# Designing a minibinder against a Parcubacteria GxxExxY protein

## The target and its site

The target is a GxxExxY protein from the Parcubacteria group, and the sequence used may represent one domain of it.

Target sequence: MESGIQPNQLPQKQSQKEIIYKELSFKIVGVLFSVHNELGRFEKEKRYSDLTELKLGEANLQYRRELNIGSNANIADFIIENLILLELKAKPSILKEDFRQIQNYLQKSQLKLGIIANFRNRYLKPVRIIRINKFKQ

The 75-residue starting binder: MEFTPEMVLKVLKALAIKFGFDDASDIEELIDFFKEMGIKTIAVFPSDDENTANALITYEENGEEKEKEIEVKLN

Backbone model:
């Protein structure tokens, strides 16, 4: 039962998950910064995705690319280590619809964390999206 | 702004305070609070201003999924 979890038991589980998130998230963000530094900010989205894929492989991270989540219109750029959903953008600004897309992807995939990054930004600023509640399928 | 678990926790705490919950001692209590409020997802935005951040929440109200953007102060 979800609401019955004791608080003093939860911090131990959280600490382990935070460590895993920190390490994996750090590696992913490192890849993204490396891609941004190498290509700059004015390339096409596919160019960033292609190099990101190469660098994920070089970092020995497992990934699936362009994964259908539900319908044909719901294609995630990457799912990394079956834990983190990653979306790459190369446009003037990230729109609210982009966040709704990631939120929907997290619900359908049952993943707890998504990251979206826009390579058009002068400074890369990844956004973290956290799934709090599950929807029924 | 650093994209770290510590930064996300700080934003979630500030958001919870906006909703009247300032007693959380860890992230699981925050998640439980947001669950009880019917929040489905929270997107945490880094800001150029290190003293503020934005959260986009999705939630359910009367059976309908809705969204709201909320600015929080981090200092």
């Amino acid at each position: 039962m979800e609401s019955g979890i004791q608080p003093n038991q939860l911090p131990q589980k959280q600490s382990q998950k935070e460590i895993i998130y920190k390490e994996l998230s750090f590696k992913i963000v490192g890849v993204l910064f490396s891609v941004h530094n190498e290509l700059g900010r004015f390339e096409k989205e596919k160019r960033y995705s292609d190099l990101t894929e190469l660098k994920l492989g070089e970092a020995n991270l497992q990934y699936r690319r362009e994964l259908n989540i539900g319908s044909n219109a719901n294609i995630a750029d990457f799912i990394i280590e079956n834990l983190i959903l990653l979306e790459l953008k190369a446009k003037p600004s990230i729109l609210k619809e982009d966040f709704r897309q990631i939120q929907n992807y997290l619900q359908k995939s049952q993943l707890k964390l998504g990251i979206i990054a826009n390579f058009r930004n002068r400074y890369l600023k990844p956004v973290r999206i956290i799934r709090i509640n599950k929807f029924k399928q | 702004m650093e994209f770290t678990p510590e930064m996300v926790l700080k934003v979630l705490k500030a958001l919870a305070i906006k909703f009247g919950f300032d007693d959380a001692s860890d992230i699981e209590e925050l998640i439980d609070f947001f669950k009880e409020m019917g929040i489905k997802t929270i997107a945490v935005f880094p800001s150029d201003d290190e003293n503020t951040a934005n959260a986009l929440i999705t939630y359910e109200e009367n059976g309908e999924e809705k969204e709201k953007e909320i600015e929080v102060k981090l200092n």

The site centres on a target strand running from Val127 to Arg131 and the loop after it, which includes Ile132 and Phe135. One flanking helix presents Lys96, Phe99, Arg100 and Gln103, and another presents Lys22. The binder's first strand pairs with the target strand through backbone hydrogen bonds, while its helices and other strands cover the surfaces on either side.

All structures and changes in binding described here are predictions, not measurements. Each trial is compared with the parent, the best design up to that point.

## The binder's first helix and pairing strand

Trial 1. Consider P5S/V44I, which is predicted to improve binding. Binder Ser5, in the first helix, keeps proline's contact with target Lys22 and adds one with Ile20. Binder Ile44 preserves the backbone hydrogen bond to target Arg128. A more flexible helix start or a slightly larger strand side chain could help, but neither is tested alone. Both edits are carried forward.

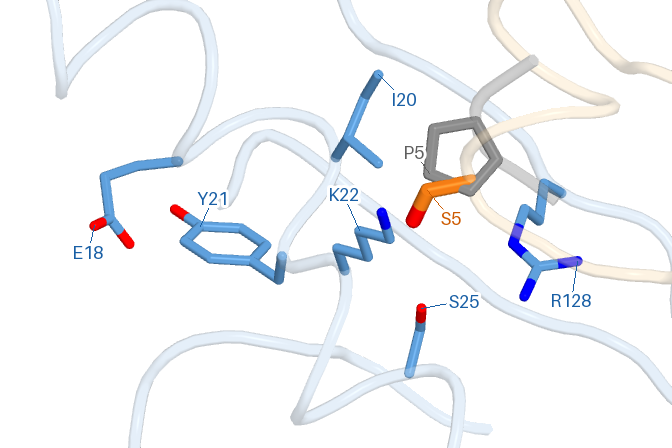
P5S near target Ile20 and Lys22, with the old side chain in gray, the new one in orange and target residues in blue. Here and below, any dashes link polar atoms that lie close in one sampled model; the text follows the consensus of the predictions, so the two can differ.

Trial 2. If the binder undergoes A43L/E60R, its complex is expected to form about as readily as the parent's. Binder Leu43 extends from target Ile129 to Phe99 and Gln103, while position 60, in the second strand, only grazes the target before and after. Binder Ile31 loses target Ile19, which may offset the added packing. The parent stays.

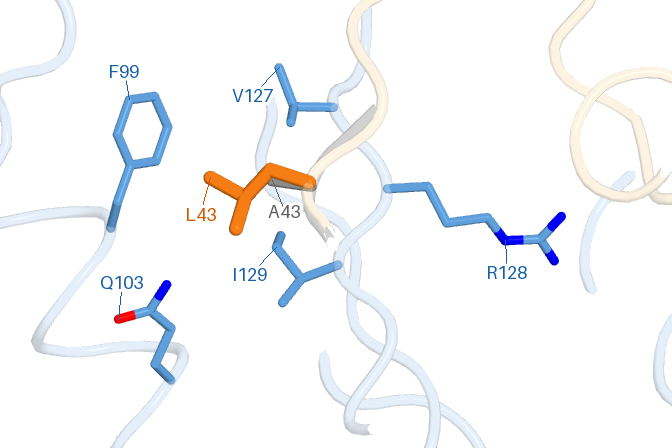
A43L beside target Phe99, Gln103 and Ile129.

Trial 3. The K40L variant's affinity is estimated to be higher than the parent's. At the start of the pairing strand, binder Leu40 retains lysine's backbone bonds to target Ile132 and Asn133 and its packing against Asn133 and Phe135. Binder Glu60 now reaches Phe135 too. Leucine plausibly suits the aromatic ring better and removes a positive charge near a lysine-rich target loop. K40L joins the parent.

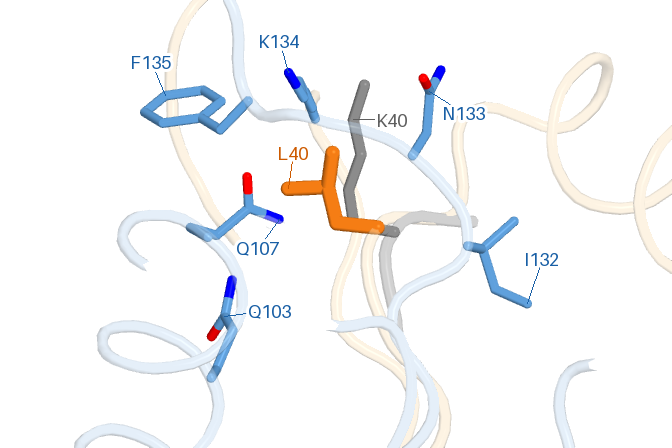
K40L with target Ile132, Asn133 and Phe135.

## Around the target's Ile132 loop

Trial 4. The predicted binding call for I39G/I42L is a large loss. Both binder isoleucines, one in a loop and one in the pairing strand, rest against target Ile132 in the parent. Gly39 hardly reaches it, and Leu42 keeps only the backbone bond to target Ile130. Binder Lys35 and Leu12 also lose Ile132 and Ile130, respectively. The pair appears to dismantle a hydrophobic cluster and is dropped.

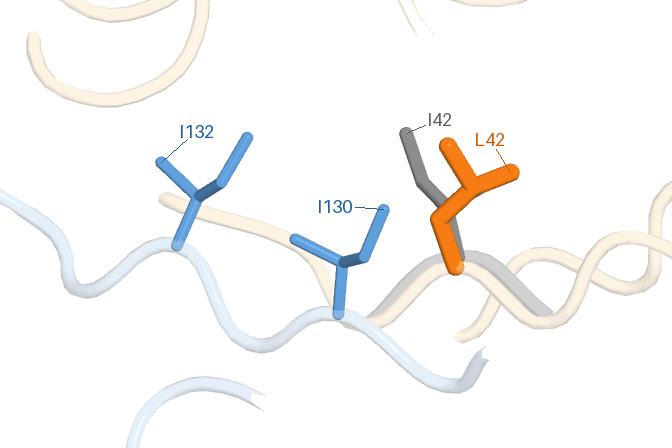
I42L beside target Ile130 and Ile132.

Trial 5. Under K35Y/L40H, interaction with the target is predicted to be strongly disfavoured. In the binder's second helix, Tyr35 trades lysine's contact with target Ile132 for one with Lys134. Binder His40 loses the packing against target Asn133 and Phe135 and the backbone bond to Asn133. Poorer cover of the loop's hydrophobic residues is a likely cause, and neither edit is kept.

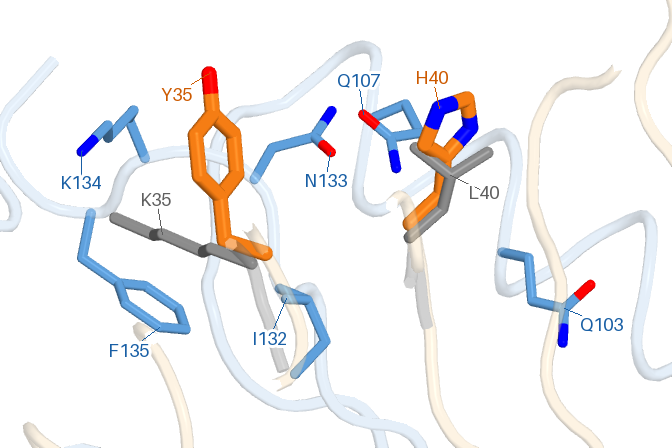
L40H and K35Y around target Ile132, Asn133, Lys134 and Phe135.

Trial 6. Consider E2R/L40I, which is expected to leave binding about the same. Binder position 2 has no persistent target contact with either side chain. Binder Ile40 gives up packing against target Asn133 but keeps the backbone bonds and the contact with Phe135, suggesting that another branched aliphatic residue can serve here. The parent is unchanged.

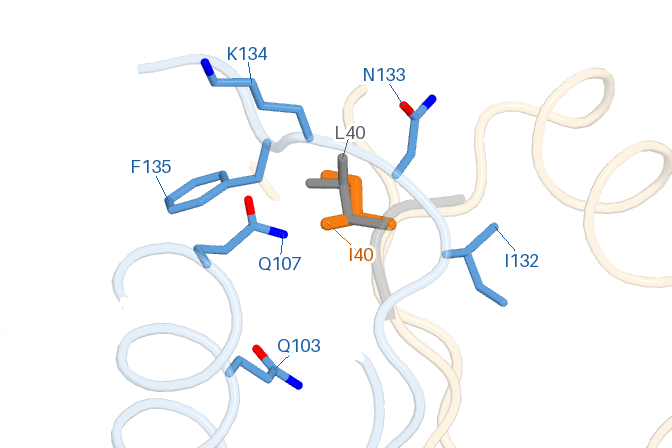
L40I near target Asn133 and Phe135.

Trial 7. If the binder undergoes I39F/L40F, its complex is predicted to form less readily. Binder Phe39 still meets target Ile132 and adds a backbone bond to Asn133, while Phe40 reproduces leucine's contacts. Binder Glu60 loses target Phe135. Adjacent rings may be awkward to accommodate, although the contacts give no clear explanation. The edits are discarded.

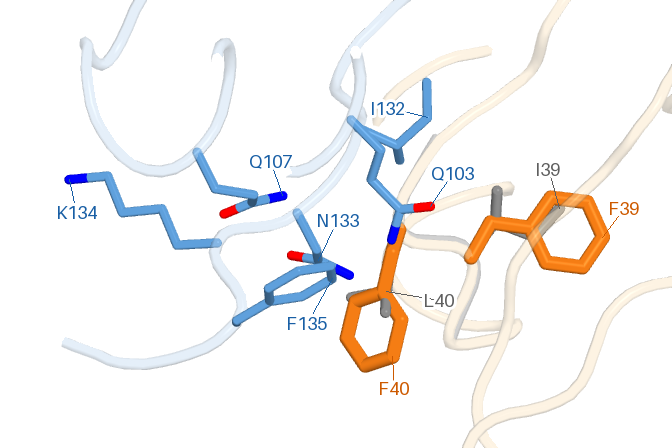
L40F and I39F alongside target Ile132, Asn133 and Phe135.

## The binder's sheet and its neighbours

Trial 8. The A43L/E67W variant's affinity is estimated to be close to the parent's. Binder Leu43 again adds target Phe99 to its contact with Ile129. In the third strand, binder Trp67 replaces a salt bridge to target Arg100 with packing against Lys96, Phe99 and Arg100. The extra contact may simply compensate for the lost charge pair. Neither edit is adopted.

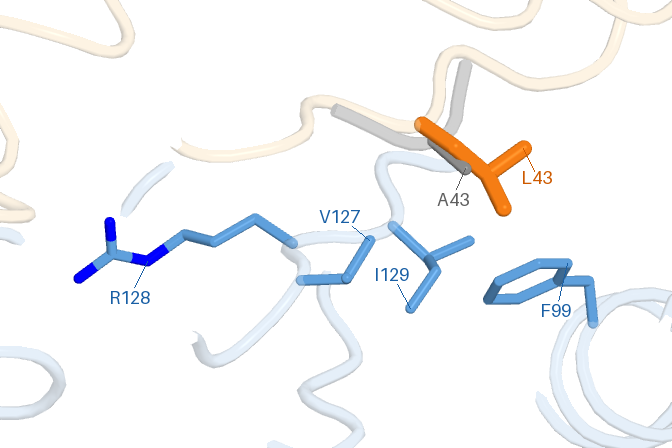
A43L near target Phe99 and Ile129.

Trial 9. The computed binding call for F34V/E60M is a large loss. In the parent, binder Phe34 reaches from the second helix to target Ile132, and binder Glu60 lies against target Phe135. The variant yields no reliable model of the complex, so its contacts are unknown. Shrinking Phe34 could weaken both the interface and the binder's core, but its share cannot be separated. The parent is retained.

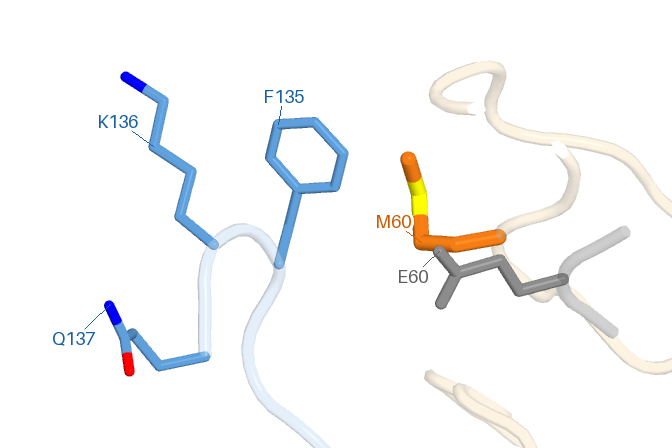
E60M with target Phe135, Lys136 and Gln137.

Trial 10. Under E60F, interaction is predicted to be disfavoured. Binder Glu60 sits against target Phe135, whereas the new ring only brushes Phe135 and Lys136. Binder Leu40 also loses its packing against target Asn133, and new backbone bonds to that residue do not rescue the outcome. This position seems better suited to a flexible polar side chain, and glutamate stays.

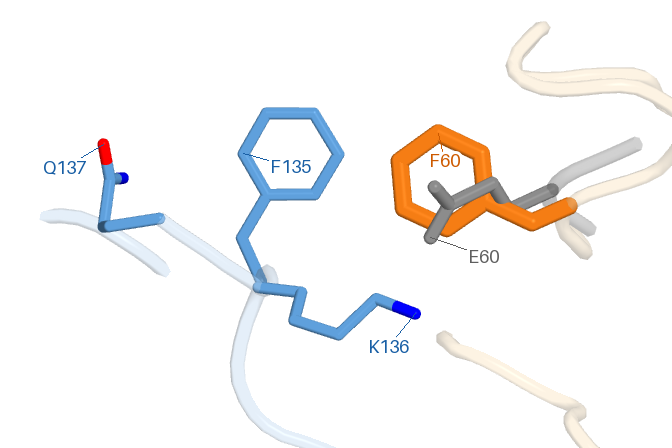
E60F near target Phe135 and Lys136.

Trial 11. Consider I44W/E60I, which is predicted to worsen binding greatly. Binder Trp44 keeps the backbone bond to target Arg128 and adds packing against it, while binder Ile60 maintains contact with target Phe135. These contacts do not account for the loss. Tryptophan may crowd the paired strands, or position 60 may again resist a hydrophobic residue. The pair is set aside.

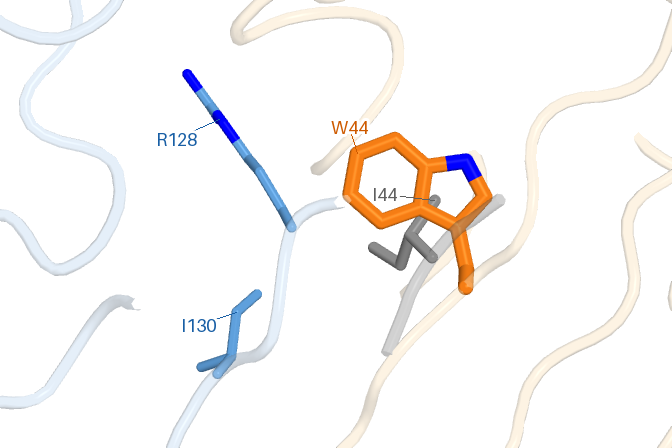
I44W beside target Arg128 and Ile130.

Trial 12. If the binder undergoes T41S/F45W, its complex is expected to form much more readily. In the parent, binder Thr41 packs against target Gln103 and Arg131; Ser41 instead hydrogen bonds to Gln103 and touches Phe135. Binder Trp45 covers target Phe99 and Val127, as phenylalanine did, but with a broader ring.

Nearby, binder Thr58 gains a hydrogen bond to target Gln103, binder Ala43 shifts from target Ile129 to Phe99, and binder Glu60 leaves target Phe135 for a salt bridge with Lys136. The sheet appears to seat better as a whole, though neither edit can claim the credit alone. Both are carried forward.

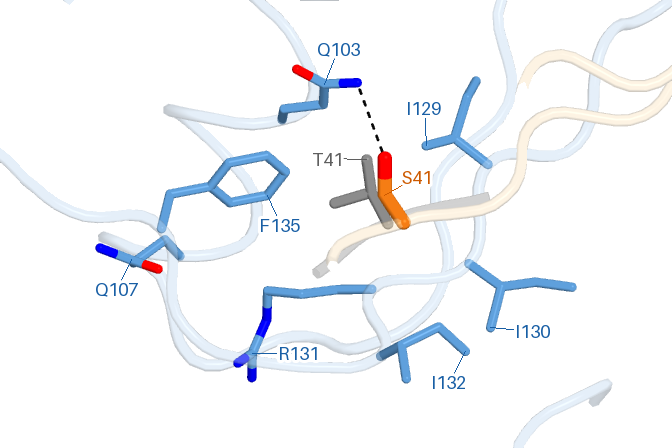
T41S among target Gln103, Arg131 and Phe135.

## The interface rim and the Ile130 patch of the target

Trial 13. The E28D/T58I variant's affinity is estimated to be lower than the parent's. In the second helix, binder Glu28 has no lasting contact, whereas Asp28 meets target Gln16 and Lys17 and hydrogen bonds to the Gln16 backbone. Binder Ile58 packs against target Arg100, Gln103 and Phe135 but cannot make threonine's hydrogen bond to Gln103. That bond may be worth more than the added packing. The parent stands.

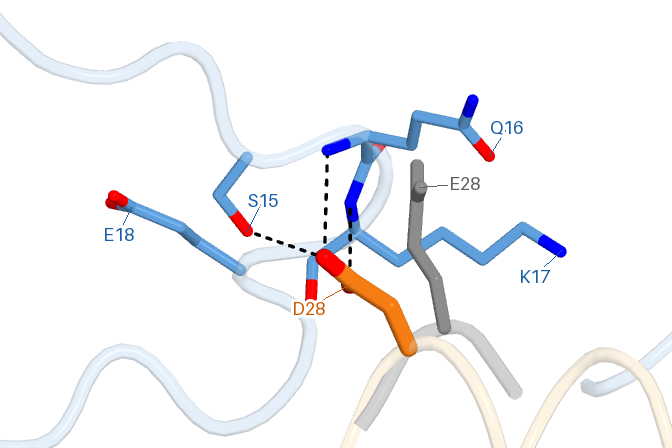
E28D near target Gln16 and Lys17.

Trial 14. The predicted binding call for E2K is a loss. In the current parent, binder Glu2 lies against target Phe26, Val29 and Phe33, and Lys2 fails to hold these contacts. Binder Ile31, Ser41 and Glu60 also lose interactions, suggesting a wider shift. Arginine was tolerated in trial 6, when this position was not engaged, so the cost may depend on the pose. Glu2 is kept.

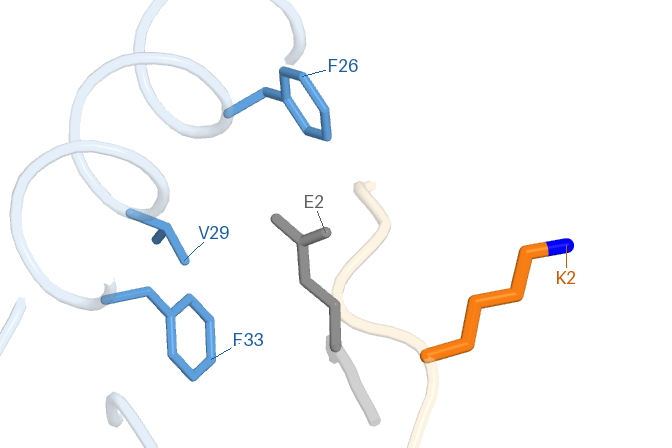
E2K with target Phe26, Val29 and Phe33.

Trial 15. Under S5Q/E65W, interaction is expected to be disfavoured. Binder Gln5 adds target Ile20 to serine's contact with Lys22. In the third strand, binder Trp65 spreads beyond target Phe135 onto Arg100, Gln103, Asn104 and Gln107. However, binder Ser41 loses Phe135, and the salt bridge from binder Glu60 to target Lys136 disappears. A bulky ring on this largely polar surface may disturb the sheet's fit. Neither edit is retained.

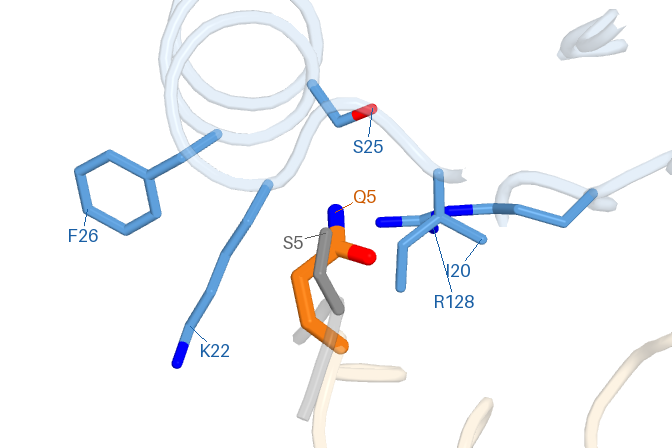
S5Q near target Ile20 and Lys22.

Trial 16. Consider L12V/I42M, which is predicted to weaken binding sharply. In the parent, binder Leu12 reaches target Ile130 from the first helix, while binder Ile42 pairs with the Ile130 backbone and packs against Ile132. No dependable bound arrangement emerges for the variant. A shorter helix residue and an unbranched strand residue could leave this patch poorly filled. Both edits are dropped.

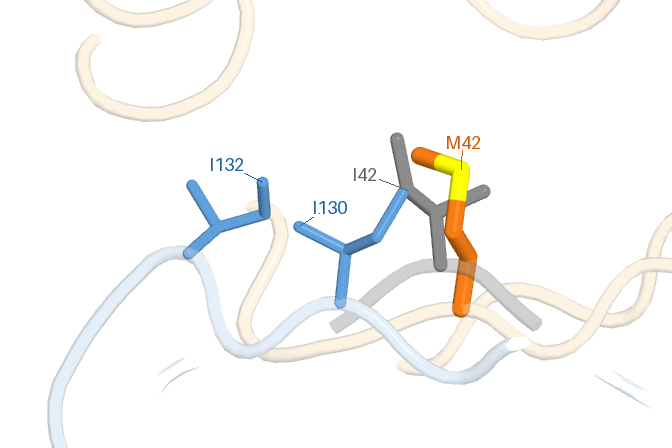
I42M, with the variant laid onto the parent's pose, beside target Ile130 and Ile132.

Trial 17. If the binder undergoes E28D alone, its complex is predicted to form about as readily. Binder Asp28 only skims target Gln16 and Lys17, where glutamate had no stable contact. This near-neutral result points to T58I as the likelier cause of the loss in trial 13. The parent remains.

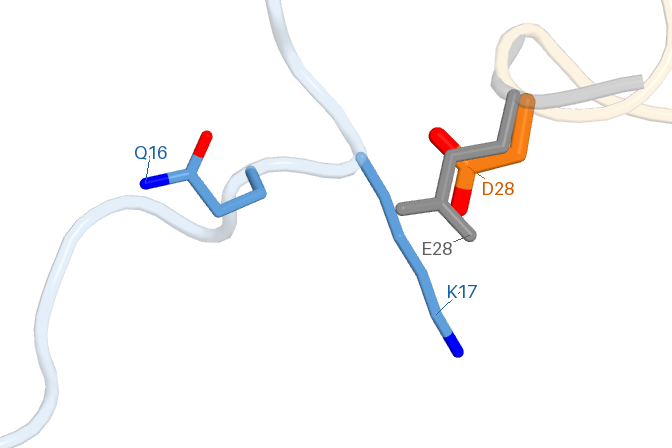
E28D alongside target Gln16 and Lys17.

Trial 18. The L12V/I44L variant's affinity is estimated to be far below the parent's. The edits alter the binder residue covering target Ile130 and the one paired with target Arg128, and the complex cannot be modelled with confidence. L12V is shared with trial 16, which casts suspicion on it, but both variants also change the pairing strand. The pair is not kept.

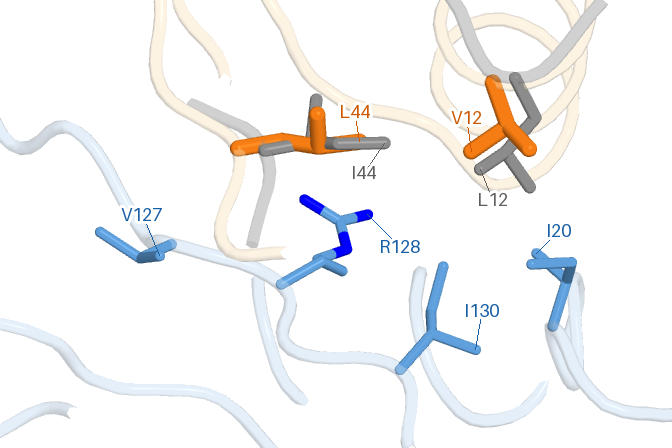
I44L and L12V, with the variant laid onto the parent's pose, near target Arg128 and Ile130.

Trial 19. The computed binding call for E28D/E60V is a large loss. Binder Asp28 makes only glancing contact with target Lys17. Binder Val60 gives up both packing and the salt bridge with target Lys136, while binder Ser41 and Glu65 lose target Phe135 and binder Glu67 loses its salt bridge to target Lys96. Because E28D alone changes little, E60V is the probable cause. The parent is unchanged.

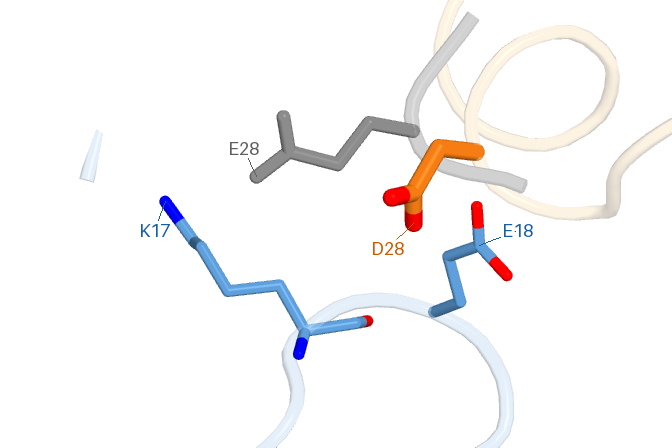
E28D near target Lys17 and Glu18.

## The complete interface

The best design is the one from trial 12, carrying P5S/K40L/T41S/V44I/F45W. It is predicted to bind far better than the starting design, and its interface is modelled with confidence.

Final sequence: MEFTSEMVLKVLKALAIKFGFDDASDIEELIDFFKEMGILSIAIWPSDDENTANALITYEENGEEKEKEIEVKLN

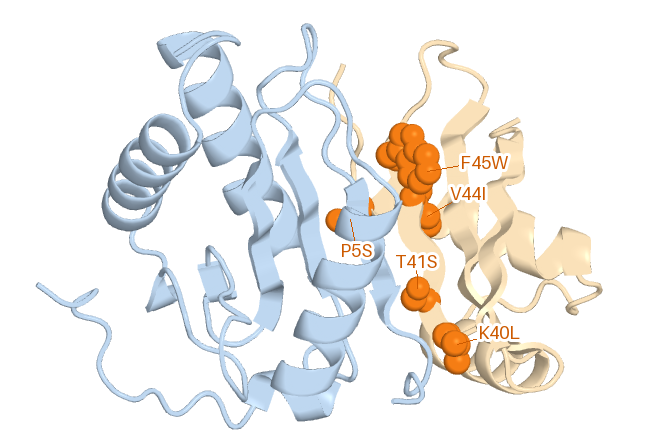
The whole final complex, with the target in pale blue, the binder in pale orange and side chains that differ from the start as orange spheres.

The predictions favour a binder whose strand, through positions 40, 42 and 44, pairs with the backbone of target Asn133, Ile132, Ile130 and Arg128. Branched aliphatic residues suit these positions: leucine or isoleucine at 40, and isoleucine at 42 and 44. Binder Leu12, Ile31, Phe34 and Ile39 complete the hydrophobic cover over target Ile130 and Ile132.

On the sheet's other face, the favoured combination is a small hydroxyl residue at binder position 41, bonding to target Gln103, and a broad aromatic at 45, over target Phe99 and Val127. The rim is best left polar, with binder Thr58 meeting target Gln103 and binder Asp48, Glu60 and Glu67 pairing with target Lys125, Lys136 and Lys96, respectively. Binder Glu2 is worth keeping where it contacts the target.

The predictions argue against hydrophobic residues at binder position 60 and against lysine at 2 in this pose. With less certainty, since the edits came in pairs, they also disfavour shrinking positions 12, 34 or 39, replacing Ile42, placing rings at 40 or 44, and removing the hydroxyl at 58. Added bulk at 43, 65 or 67 brings more contact but no predicted gain in the combinations tried.